User: What chemical problem does this site pose? The target is a DnaB-like helicase N-terminal domain-containing protein from Microbacterium sp., and the design is an 80-residue minibinder.

Target: MSIADISEERLGGPRTPERTPPHDMLAEQSALGGMLLSGDAVADVIETLRGTDFYVPKHELIFEAILNLYSHGEPTDVVAVTDELIKTGELRRAGGADYLHSLTSIVPTAANAAYYASIVNERALLRRLVEA

Starting binder: SPALEELIRVLRNRIKGLVKAGLIDFRGNLAEALKNFPRFSSFFSEAAAIIGLTDEDKEEIYRSLGEDKELLAELERIAQ

Structure prediction before any mutation:
Amino acid sequence: MSIADISEERLGGPRTPERTPPHDMLAEQSALGGMLLSGDAVADVIETLRGTDFYVPKHELIFEAILNLYSHGEPTDVVAVTDELIKTGELRRAGGADYLHSLTSIVPTAANAAYYASIVNERALLRRLVEA
Amino acid sequence: SPALEELIRVLRNRIKGLVKAGLIDFRGNLAEALKNFPRFSSFFSEAAAIIGLTDEDKEEIYRSLGEDKELLAELERIAQ
Repeated sequence: MSIADISEERLGGPRTPERTPPHDMLAEQSALGGMLLSGDAVADVIETLRGTDFYVPKHELIFEAILNLYSHGEPTDVVAVTDELIKTGELRRAGGADYLHSLTSIVPTAANAAYYASIVNERALLRRLVEA
Repeated sequence: SPALEELIRVLRNRIKGLVKAGLIDFRGNLAEALKNFPRFSSFFSEAAAIIGLTDEDKEEIYRSLGEDKELLAELERIAQ
């Protein structure tokens, strides 16, 4: 690999002014929707994403609830996640049960959850590059 | 640079994901496949602009990814 041929003297800090941080609302919703539909999708997504990769605060809350359930070997469907968010007092801040149900309607299957997770990760990388 | 190293790591993971999903054909000329896949090329262009890479830098990165024998071998394993 010849990537080292790229001169570090020309690389600096962030060049893009902070106006609107990079994000993709549909990709965040689609990754979460896939996770709500399939535990296999949860396993795939968490290989790529952390809660802080989400730009939208309610999406981070939903992801952390999914991750907590998953780590305890519990179901990660809408009913289980809604119950978890009720127990932690965060359901309203996560958008309510209706929002959780709407997430499963955005994607036809869980099959592409890892692809959408890659997009969320890309937006998070861009935000981190701006901060560096 | 740390920013460049992080970008390269993310690009490699993105390529693996695209191949796993069957969205690109990496056999023959991976660099051209990536350049012609808008979601990849747009992301790379955005990141490159943020960290100050030139068009020459971007072309070199495409070439290097396409000639990375370790990456290509891993993509073959993923595609099987």

Model: The site is helical and mixes leucines with charged side chains, so a binder must cover greasy surface while accommodating the charges beside it. Here, the binder's helices 1 and 3 lie against target residues including E122, R123, L125, L126 and L129. All structures and binding changes come from a model's predictions, not from measurements.

User: Summarise what the binder replacement A73E means for binding.

Model: Predicted binding is essentially unaltered. Neither side chain at this helix 5 position keeps contact with the target. The pose shifts, and binder L4 and D57 lose contact with target I6, and D57 its salt bridge to target R10, at no evident cost. The starting design remains the baseline.

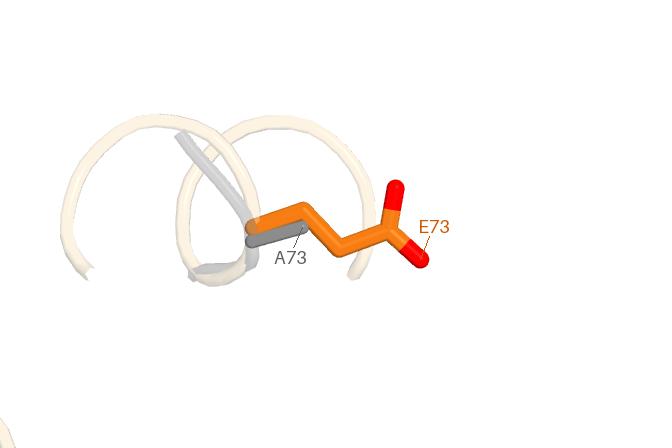
A73E, with the old binder laid onto the new pose, the old side chain gray and the new one orange; target residues, blue in close-ups, are too distant to appear. These views use one predicted model apiece and draw its polar contacts as dashes; the description keeps to bonds found in a majority of the models.

User: I'm worried E46K might wreck binding. Should I be?

Model: Binding is predicted to worsen, so E46 stays. From helix 3, it forms a salt bridge with target R123 and rests against target L126. With lysine, the model cannot place the binder reliably, plausibly because a positive charge now faces the arginine.

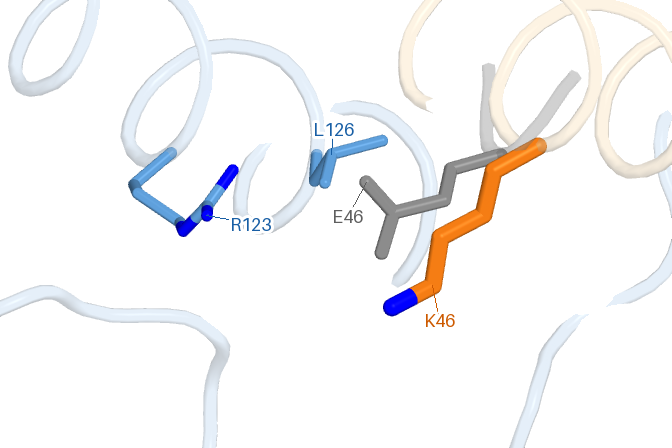
E46K with target R123 and L126.

User: Is I51Y likely to be harmful?

Model: Yes, likely very harmful, and it is dropped. Binder I51, in helix 3, lies against target L129, while the tyrosine variant has no dependable pose. Either the ring's bulk or its hydroxyl could suit that greasy spot poorly.

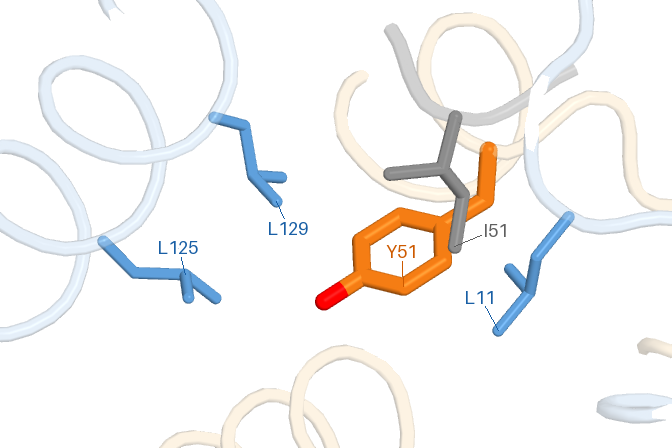
I51Y with target L11, L125 and L129.

User: Help me understand how I51F affects recognition of the target.

Model: Predicted recognition suffers badly, so I51 is kept. Isoleucine's contact with target L129 again gives way to an uncertain pose. Phenylalanine has no hydroxyl, which points to ring size or shape as the shared problem.

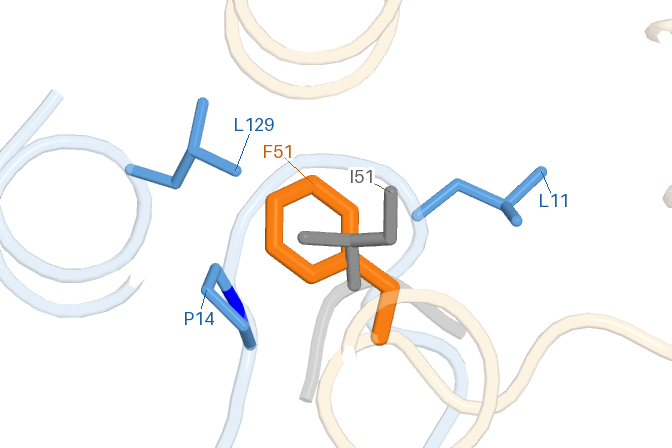
I51F with target L11, P14 and L129.

User: Does L4F give the target a stronger partner than the baseline?

Model: No, an equivalent one is predicted, and the baseline stands. In helix 1, binder L4 nestles against target I3, I6 and L11. Phenylalanine holds none of these contacts steadily, suggesting that this patch contributes little.

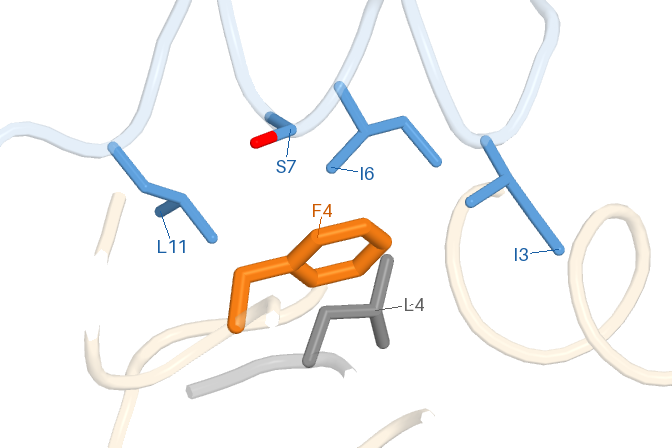
L4F with target I3, I6, S7 and L11.

User: Would L7Q compromise the binder's hold?

Model: Yes, the modelled hold weakens greatly, so L7 stays. This helix 1 leucine only grazes target L125, yet glutamine leaves the binder's placement unresolved. So light a contact hardly explains the loss; perhaps leucine also supports the binder's own hydrophobic core.

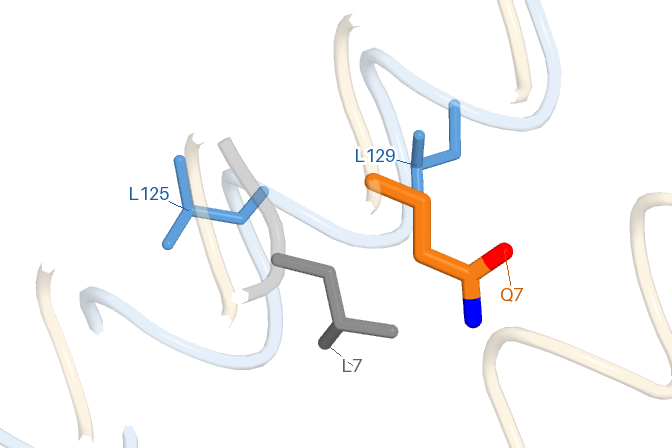
L7Q with target L125 and L129.

User: Summarise the binding consequence of A47M.

Model: Predicted binding is greatly reduced, and the variant is set aside. Binder A47, in helix 3, brushes target L126 and L129. Methionine is greasy enough for such neighbours, but no reliable pose emerges, probably because there is too little room.

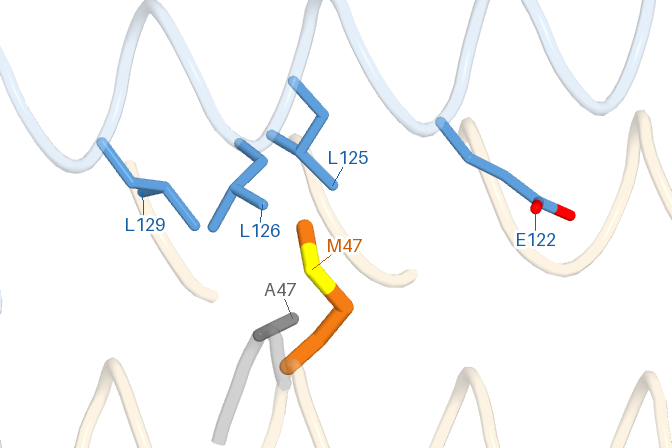
A47M with target E122, L125, L126 and L129.

User: Should I worry that G17A might wreck binding?

Model: No, it is predicted to enhance binding greatly and becomes the baseline. Glycine at this helix 1 position has no lasting target contact, whereas alanine lightly meets target A114, Y115 and S118. The pose shifts: binder L7 settles against target L125, and binder V10 against target N121 and E122. Meanwhile, binder I50 loses target L126, and binder L4 and D57 lose target I6. The methyl group may steady the helix and help it seat better.

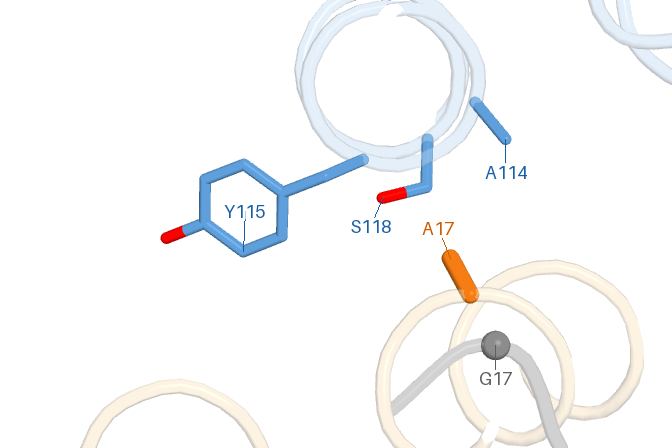
G17A with target A114, Y115 and S118.

User: Is P2S likely to hurt binding?

Model: No, it is likely neutral and is not adopted. At the start of the binder's helix 1, neither proline nor serine engages the target.

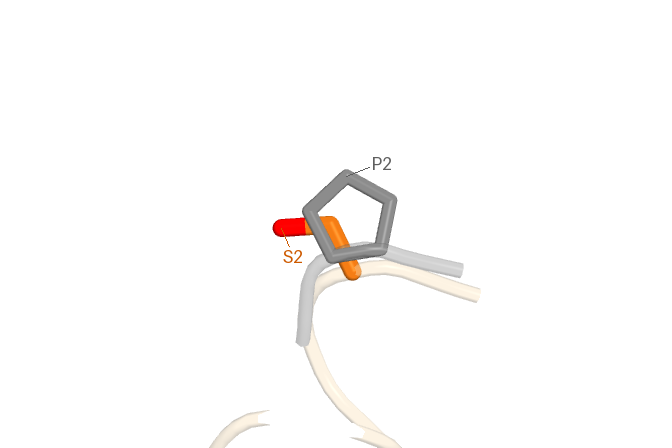
P2S, with no target residue near enough to draw.

User: How does E46D affect recognition?

Model: Predicted recognition looks essentially the same, so glutamate stays. In this baseline, binder E46 leans on target L126 without a steady salt bridge, and the shorter aspartate only skims that leucine. Taken with E46K, this suggests that charge matters more here than reach.

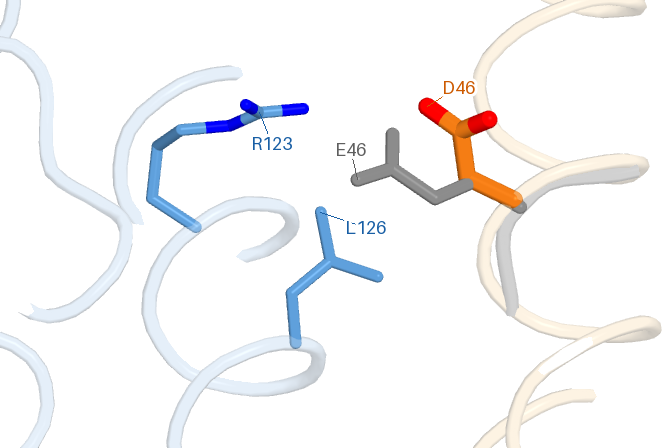
E46D with target R123 and L126.

User: Can you check whether R14S makes a stronger partner than the baseline?

Model: Yes, a much stronger one is predicted, and it becomes the baseline, retaining A17. Binder R14, in helix 1, hydrogen-bonds to target S118 and both lies against and forms a salt bridge with target E122. Serine makes just a hydrogen bond to E122, but binder R39, in helix 3, now rests on target Y115 and hydrogen-bonds to S118. Removing a bulky positive neighbour may let R39 fit better, outweighing the lost salt bridge.

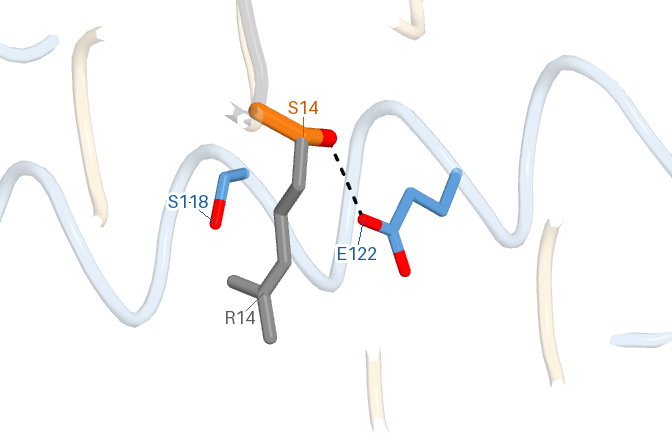
R14S, with the old binder laid onto the new pose, beside target S118 and E122.

User: Would R63M loosen the hold on the target?

Model: Unlikely; the predicted hold stays about the same, and so does the baseline. At this helix 4 position, neither arginine nor methionine has a persistent target contact, so removing the charge breaks no interface pairing.

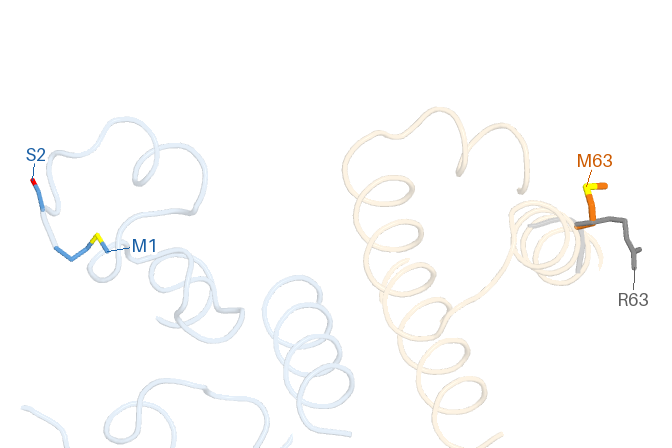
R63M with target M1 and S2.

User: Sum up the effect of L18V on binding.

Model: Computed binding is about unchanged, and L18 is retained. This helix 1 leucine presses against the ring of target Y115, which the shorter valine scarcely reaches. Binder R39 gains a hydrogen bond to Y115, possibly offsetting the lighter packing.

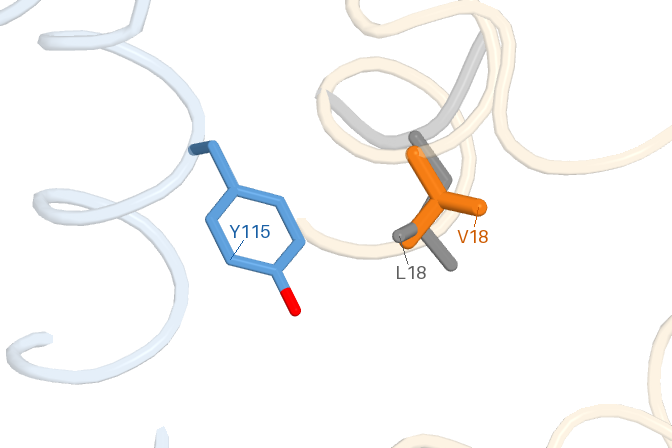
L18V with target Y115.

User: I'm worried about G52V. Should I be?

Model: No, it seems to leave predicted binding alone, and the baseline is unchanged. The position lies in the binder's loop after helix 3, where neither glycine nor valine stays in touch with the target.

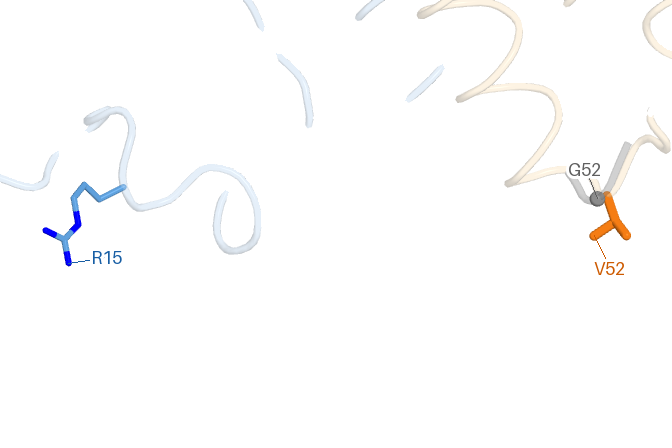
G52V with target R15.

User: Is R63F likely to do harm?

Model: No, it is predicted to be neutral and is not carried forward. Like the arginine it replaces in helix 4, the aromatic ring finds no stable partner on the target.

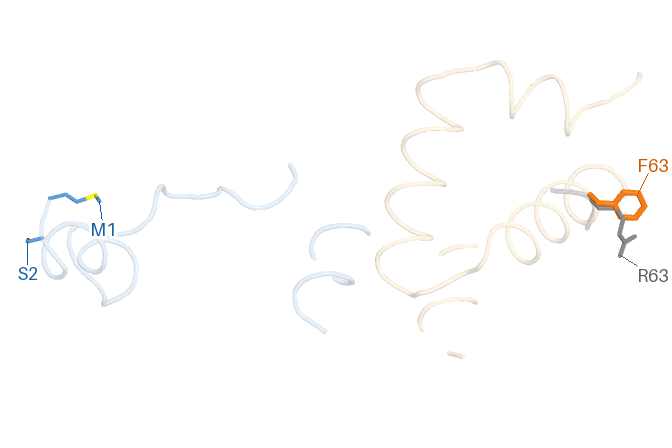
R63F with target M1 and S2.

User: What does A47E do to recognition?

Model: Modelled recognition suffers severely, so A47 stays. Alanine lightly meets target L126 and L129, whereas glutamate pushes against target L125 and L126, and binder F43 loses its contacts with both. Together with A47M, this suggests that longer side chains crowd the spot, with a charge among leucines probably adding to the cost.

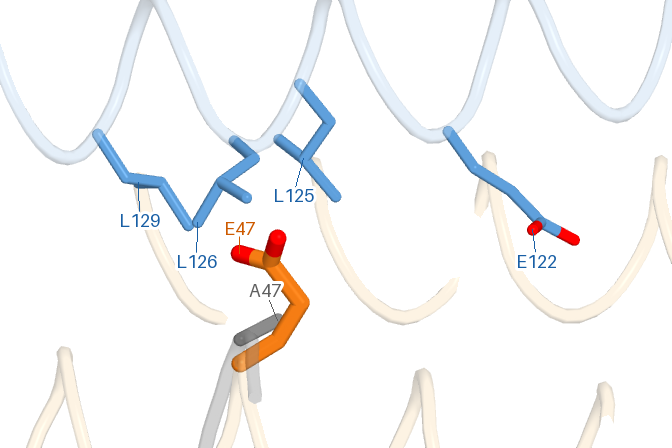
A47E with target E122, L125, L126 and L129.

User: Does R63V offer the target a stronger partner?

Model: No, the prediction is an equivalent one, and R63 stays. Valine, like arginine, makes no sustained target contact from helix 4, consistent with the indifference to methionine and phenylalanine here.

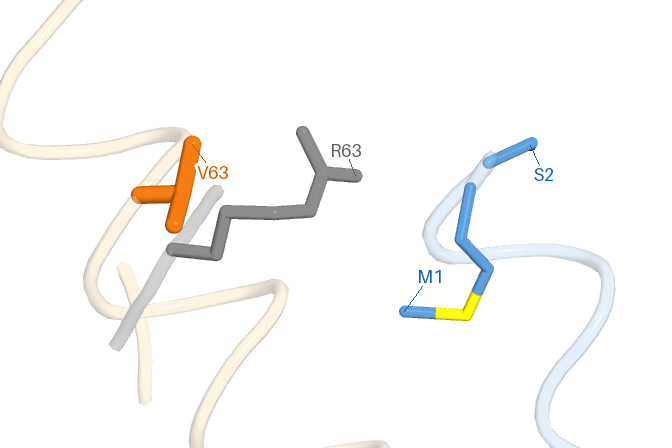
R63V with target M1 and S2.

User: Which design is best overall, and what does this target want?

Model: The best carries G17A and R14S. It is predicted to bind far better than the start, with a confidently modelled interface.

Final binder: SPALEELIRVLRNSIKALVKAGLIDFRGNLAEALKNFPRFSSFFSEAAAIIGLTDEDKEEIYRSLGEDKELLAELERIAQ

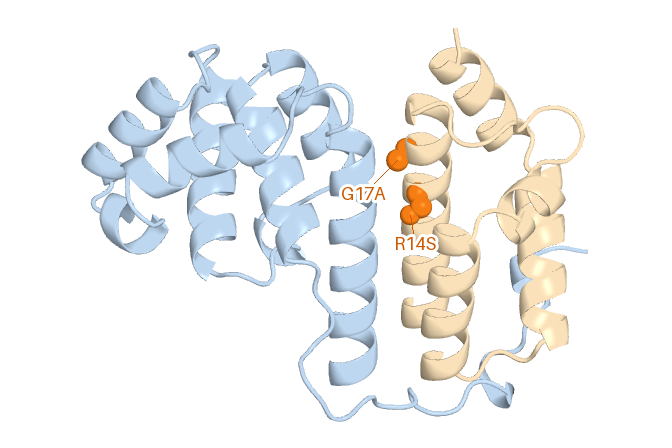
The final complex, with the target pale blue, the binder pale orange and the side chains that differ from the start as orange spheres.

The predictions favor hydrophobic cover for the target's leucines: binder L7 and V10 on L125, F43 on L125 and L126, and I50 and I51 on L129. They also favor small side chains at certain binder positions: alanine at 47 by those leucines, alanine at 17 near target Y115, and serine at 14 facing target E122. Binder R39 then reaches target Y115, S118, I119 and E122.

Around this core, an acid suits binder position 46, where glutamate pairs with target R123 in the final model. Binder L18 and L23 cover target Y115, while binder E6, N13 and K20 meet target R128, N121 and D44, respectively. The roles of residues never replaced rest on modelled contacts alone.

Binder positions 2, 4, 18, 52, 63 and 73 tolerate the replacements tried. What the predictions disfavor is glutamine at 7, lysine at 46, long side chains at 47 and aromatic rings at 51.